The target was Damage-inducible protein J.

Target sequence: MESRIQFRIEDETKRLAQKAAEAKGTTLSEACRRLAEQMADEQRAAEEHENWLKDKVDAAFSRLHEGNAVYLSQQEVEESMDAFKAKIRAKYDRK

Starting minibinder sequence: MTFKEVVKRLIEAIKKSKLSEETKEEKIKELQETGNKQYKKILKEAKSPEEKREFLTGLIFLIEPMFGVESPDGIEEFEERLEKR

Here is the predicted structure of the unmutated complex.
Amino acid sequence: MESRIQFRIEDETKRLAQKAAEAKGTTLSEACRRLAEQMADEQRAAEEHENWLKDKVDAAFSRLHEGNAVYLSQQEVEESMDAFKAKIRAKYDRK
Amino acid sequence: MTFKEVVKRLIEAIKKSKLSEETKEEKIKELQETGNKQYKKILKEAKSPEEKREFLTGLIFLIEPMFGVESPDGIEEFEERLEKR
Repeated sequence: MESRIQFRIEDETKRLAQKAAEAKGTTLSEACRRLAEQMADEQRAAEEHENWLKDKVDAAFSRLHEGNAVYLSQQEVEESMDAFKAKIRAKYDRK
Repeated sequence: MTFKEVVKRLIEAIKKSKLSEETKEEKIKELQETGNKQYKKILKEAKSPEEKREFLTGLIFLIEPMFGVESPDGIEEFEERLEKR
């Protein structure tokens, strides 16, 4: 199933964008399509993350059967967060 | 599911528990202090919107066990998903 996207832009802007696309071996229409596809991919990934996270949290709460004692201290949470942040940062620094 | 929504659900769970009213009050205070502290640190330390989201996702899994709510392997699963992207 397909649909059409249309919009108005200033004539000179269109002309320059078309020339730039041609210089890169593509068309303005193809460049716009690629951008829309990138935006849709990013939105899809964000929705998949949110659905996954919601499912994990809901499952955790469904396993809560009694008023259980707290198992981790504030210090343990802080230490675990510091370790997690460092691991994430190490991945970013390699890029 | 945001971190603030998870904290709200944890507070509601504490209030519905069989703990004494004194213990409920203590646990809610501890949750709020720990959560606020870590949330503020993330806001100061995160270098991008993506890093902020990742840190907050981790915080959700790491604060749950303070109050008897667990996502087994949640943090490890999240780390694996980040590697695949």

Nothing here was measured; every structure and outcome was predicted.

The first mutant combined p.Arg53Val and p.Glu77Gly. Binder Arg53 had grazed target His49, while Glu77 had hydrogen-bonded to target Trp52 and formed a salt bridge with Lys56. Computed binding went down sharply, and no reliable complex emerged. Glycine cannot supply either interaction and may also have loosened the binder's fourth helix.

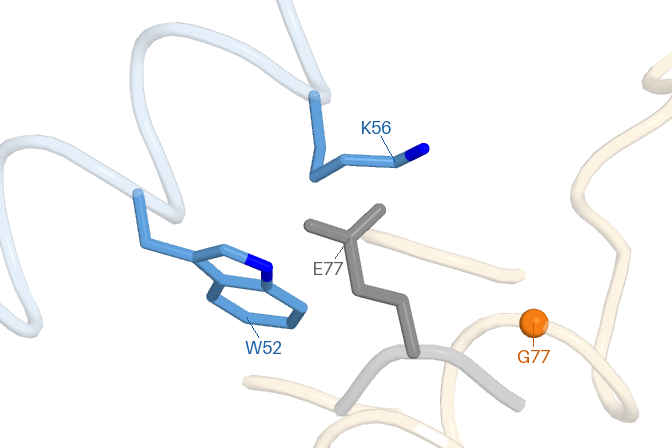
Binder p.Glu77Gly, with the old side chain gray, the new residue orange, and target Trp52 and Lys56 blue. In every panel, a dashed line is a polar contact in that particular model; the text goes by what most predictions agree on, which may be fewer bonds.

Next came p.Val6Met and p.Gly68Asn. Binder Val6 had rested on target Val57, and loop residue Gly68 had skimmed target Leu64, Ala69 and Tyr71. This was a far poorer predicted binder, with no dependable placement. Either site may have lacked room for a larger residue.

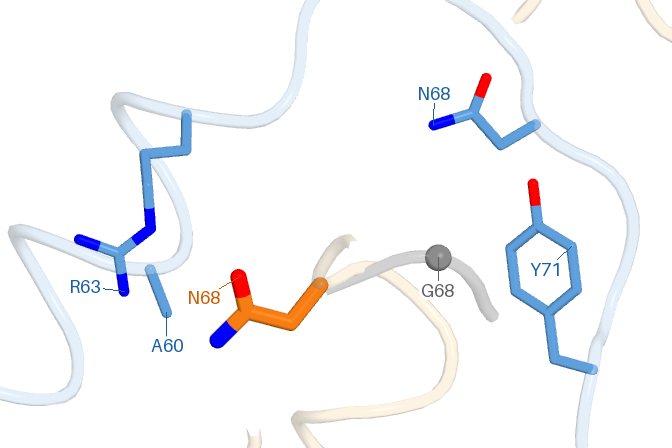
Binder p.Gly68Asn, overlaid on the earlier pose, with target Ala60, Arg63, Asn68 and Tyr71.

In the third helix, p.Gly58Lys, p.Phe61Glu and p.Leu62Asn replaced a glycine near target Met81 and Phe84, a ring against Trp52, Leu53 and Lys56, and a leucine against Ser80 and Met81. The modelled interaction got much weaker, leaving no trustworthy pose. Burying charged and polar groups against this largely hydrophobic surface was probably costly.

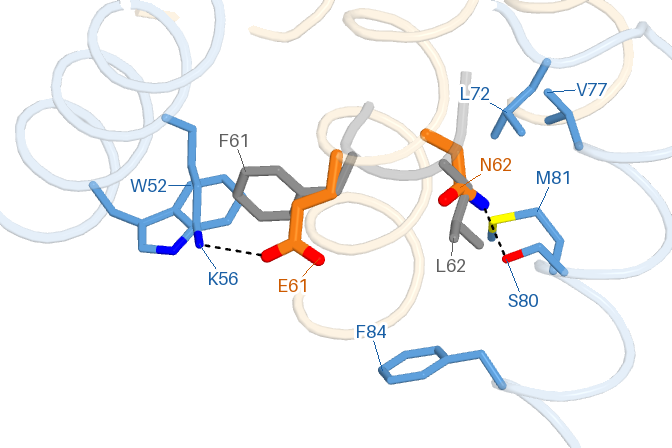
Binder p.Leu62Asn and p.Phe61Glu with target Trp52, Lys56, Ser80 and Met81.

Another mutant carried p.Ala13Leu, p.Phe55Val and p.Glu70Asn. The alanine had just reached target Leu64, the phenylalanine had covered Lys85, Ile88 and Arg89, and the glutamate's backbone had hydrogen-bonded to Arg63. Computed binding went up, and this became the working design. Binder Leu13 now packed against target Leu64, Val55 retained target Lys85 and Ile88, and Asn70 hydrogen-bonded to the backbone of target Val70. Added packing and a well-placed amide plausibly helped, though no mutation was tested alone.

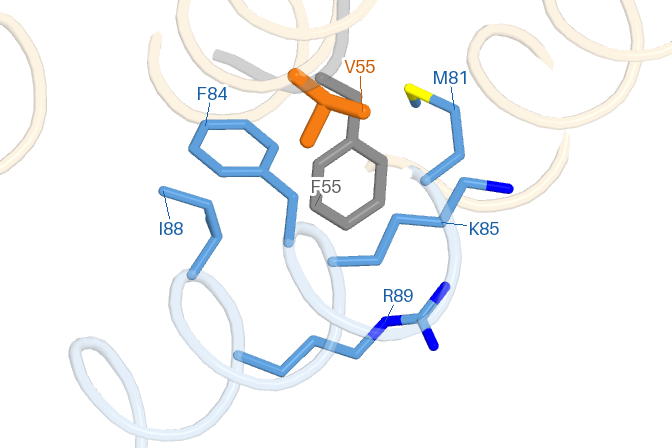
Binder p.Phe55Val with target Lys85, Ile88 and Arg89.

Then p.Ile42Phe, p.Glu54Val and p.Thr57Met were tried together. The isoleucine had brushed target Met81, the glutamate had made polar contacts with Lys91 and Tyr92, and the threonine had hydrogen-bonded to His49. The mutant was predicted to bind far more weakly and could not be placed reliably. Lost polar contacts or added bulk could have been responsible.

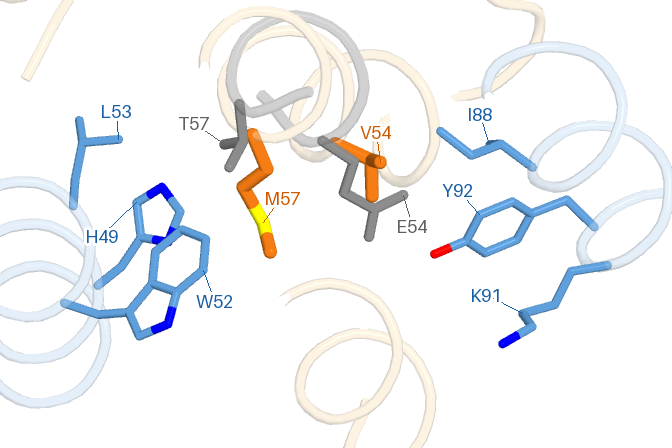
Binder p.Glu54Val and p.Thr57Met with target His49, Lys91 and Tyr92.

The pair p.Glu50Leu and p.Gly58Met changed residues that had lightly touched the target, the first at Lys91 and Tyr92, the second at Met81 and Phe84. The modelled interaction got stronger, and both mutations joined the working design. Binder Leu50 lay against target Tyr92, and Met58 against target Met81 and Phe84. A flexible, uncharged methionine probably filled hydrophobic space that the earlier lysine had suited poorly, although the two mutations' contributions were not separated.

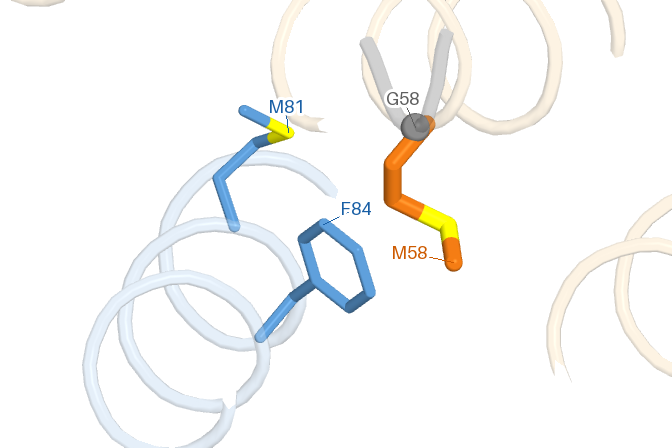
Binder p.Gly58Met with target Met81 and Phe84.

The mutations p.Gln38Ile, p.Glu51Lys and p.Arg81Leu followed. The glutamine had hydrogen-bonded to target Lys85, while the glutamate and arginine had formed salt bridges with target Arg89 and Glu48, respectively. Computed binding fell steeply, with no credible complex. All three pairings were forfeited, and the new lysine may have repelled target Arg89.

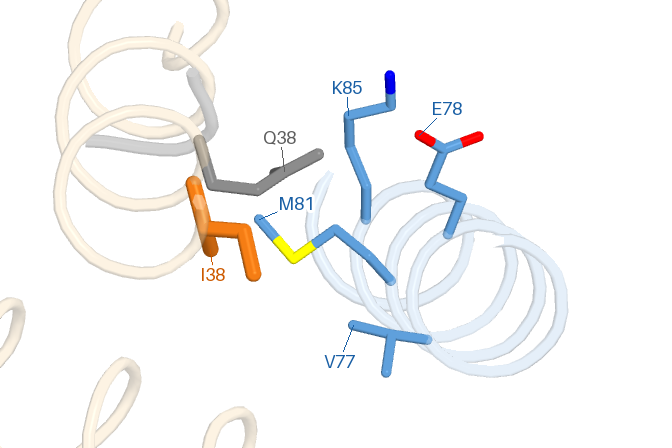
Binder p.Gln38Ile with target Met81 and Lys85.

With p.Leu50Glu, p.Thr57Val and p.Glu64Leu, the residues replaced were a leucine on target Tyr92, a threonine on His49 and Leu53, and a glutamate near Val57, Ala60 and Phe61. Computed binding was essentially unchanged, so the working design stayed. Binder Glu50 had no steady partner, Val57 kept only target Leu53, and Leu64 gained packing with target Phe61. Gains may have offset losses, or the lost contacts mattered little.

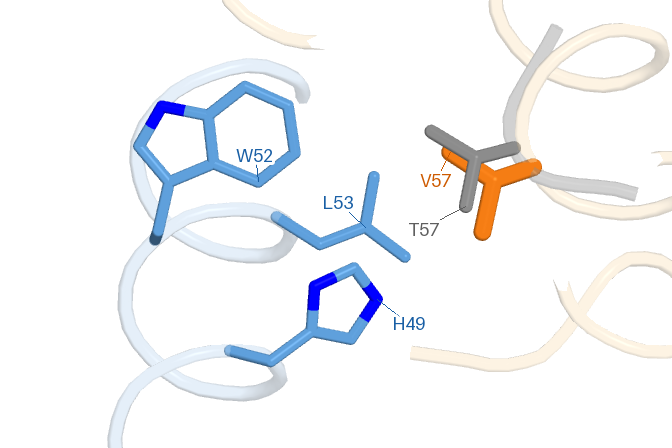
Binder p.Thr57Val with target His49, Trp52 and Leu53.

The next mutant brought p.Lys41Thr, p.Asn70Arg and p.Ser71Thr. The lysine had grazed target Lys85; the asparagine and serine had hydrogen-bonded to the target backbone at Val70 and Lys56. It was a much poorer predicted binder. Binder Arg70 and Thr71 touched the same partners without those hydrogen bonds, suggesting that this loop depended on precise polar geometry.

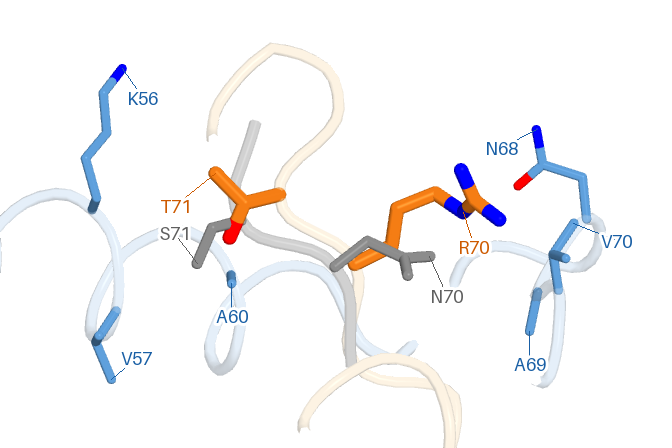
Binder p.Asn70Arg and p.Ser71Thr with target Lys56 and Val70.

In p.Gln38Tyr and p.Leu50Tyr, aromatic rings replaced a glutamine contacting target Met81 and Lys85 and a leucine contacting Tyr92. The modelled interaction weakened greatly. Binder Tyr38 lay against target Glu78 instead, and Tyr50 found no lasting contact. Since losing binder Leu50 had been tolerated before, the glutamine was perhaps the costlier loss.

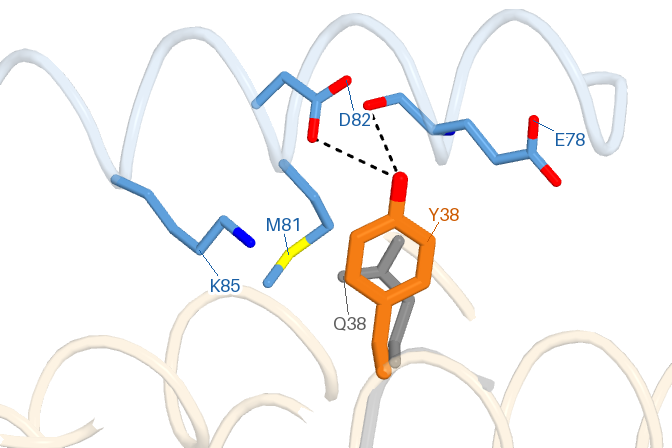
Binder p.Gln38Tyr with target Glu78, Met81 and Lys85.

Outside the helices, p.Met1Arg, p.Lys47Gln and p.Gly68Leu were combined. The methionine had rested on target Lys54 and Val57, the lysine had lacked a steady partner, and the glycine had skimmed target Leu64 and Ala69 through Tyr71. Computed binding dropped a long way, and the pose was uncertain. Both mutants replacing binder Gly68 fared badly, hinting that the loop needed glycine, though neither isolated it.

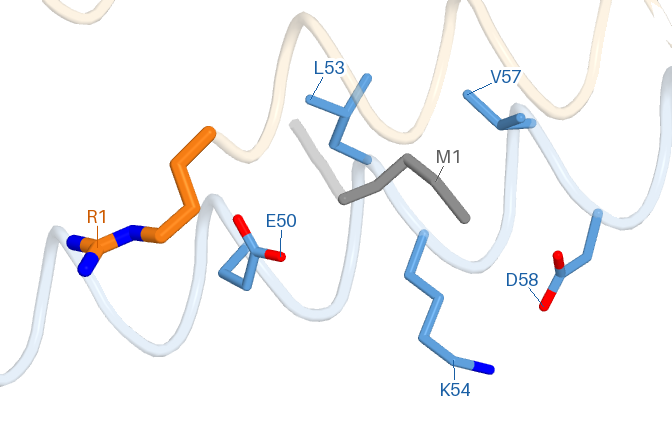
Binder p.Met1Arg, overlaid on the earlier pose, with target Glu50, Lys54 and Val57.

The loop mutations p.Val69Phe and p.Pro72Lys replaced a valine nestled among target Ala60, Phe61 and Leu64 and a proline brushing Arg63. This mutant was predicted to bind much more weakly. Binder Phe69 lost target Ala60, Lys72 had no stable partner, and Asn70 lost its hydrogen bond. The larger ring may have displaced the loop.

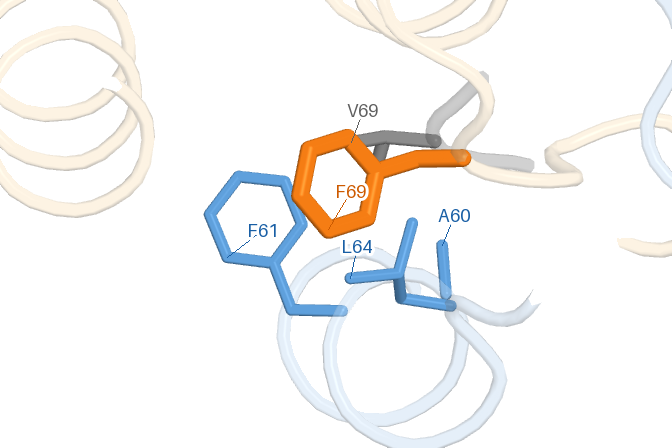
Binder p.Val69Phe with target Ala60, Phe61 and Leu64.

Next, p.Val6Met was paired with p.Lys37His, at positions that had leaned on target Val57 and Glu78. The result was a far poorer predicted binder without a convincing pose. Methionine may have been too long for binder position 6, although it was never tested alone.

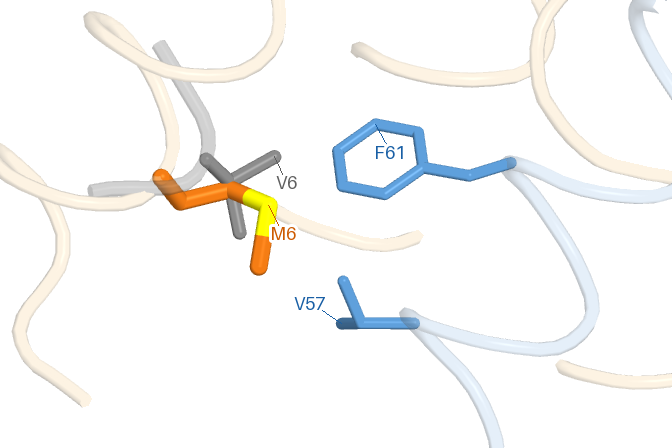
Binder p.Val6Met with target Val57 and Phe61.

Another combination was p.Met66Tyr, p.Pro72Asp and p.Glu77Asp. The methionine had contacted target Gln74 and Val77, the proline had grazed Arg63, and the glutamate had engaged Trp52 and Lys56. The modelled interaction became far weaker, with no reliable arrangement. Tyrosine may have crowded its site, or binder Asp77 may have been too short to reach its partners.

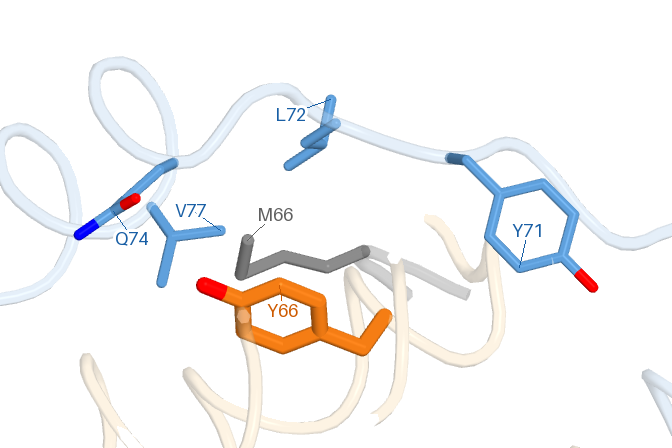
Binder p.Met66Tyr with target Gln74 and Val77.

Charges were introduced by p.Leu50Lys, p.Pro65Asp and p.Asn70Asp, where the old residues had met target Tyr92, Leu72 and Val70, respectively. Computed binding went down substantially. Binder Lys50 scarcely reached target Tyr92, Asp65 kept the backbone hydrogen bond with target Leu72, and Asp70 made only glancing contacts. Aspartate lacks asparagine's hydrogen-bond donor, which probably explained the lost bond to target Val70.

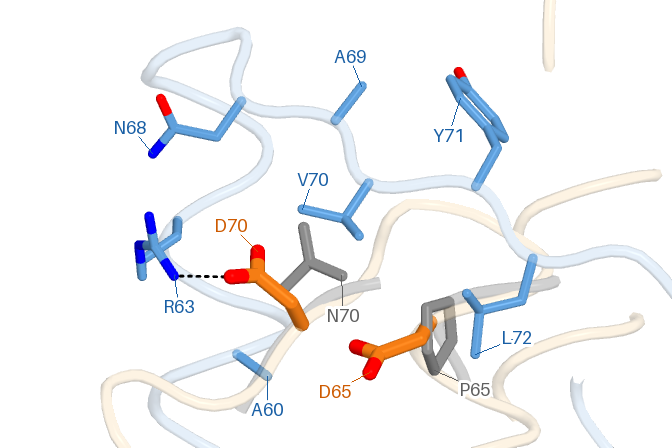
Binder p.Asn70Asp and p.Pro65Asp with target Val70 and Leu72.

The mutations p.Lys37His, p.Arg53Gly and p.Leu59Met replaced a lysine on target Glu78, an arginine on Ala46 and His49, and a leucine on Met81. Much weaker binding was predicted, and no dependable contacts were available to explain it. Glycine may have destabilised the binder's third helix.

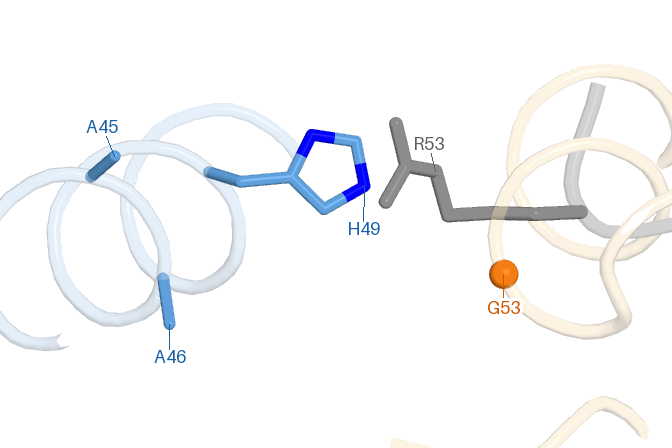
Binder p.Arg53Gly with target Ala45, Ala46 and His49.

The best design overall was the sixth mutant, a far better predicted binder than the start, carrying p.Ala13Leu, p.Glu50Leu, p.Phe55Val, p.Gly58Met and p.Glu70Asn.

Final sequence: MTFKEVVKRLIELIKKSKLSEETKEEKIKELQETGNKQYKKILKEAKSPLEKREVLTMLIFLIEPMFGVNSPDGIEEFEERLEKR

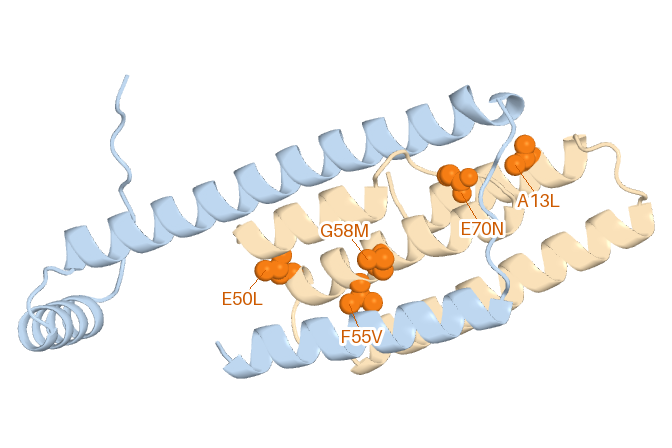
The final complex, with the target pale blue, the binder pale orange, and changed side chains as orange spheres.

The predictions favored a hydrophobic centre on the binder's third helix: Met58, Leu59 and Leu62 around target Met81, and Phe61 against target Trp52 and Leu53. Aliphatic side chains extended it, with binder Leu13 and Val69 on target Leu64, Val55 on target Lys85, and the seemingly less essential Leu50 on target Tyr92.

Around this centre, they favored polar groups of matching length and chemistry: binder Asn70 and Ser71 for the target backbone, Gln38 for target Lys85, Glu51 for target Arg89, and Glu77 for target Trp52 and Lys56. Because mutations always came in groups, the cautions remained inferences: avoid charge in the hydrophobic centre, extra bulk at binder positions 6, 68 and 69, new glycines in helices, and loop substitutions that give up hydrogen bonds to the target backbone.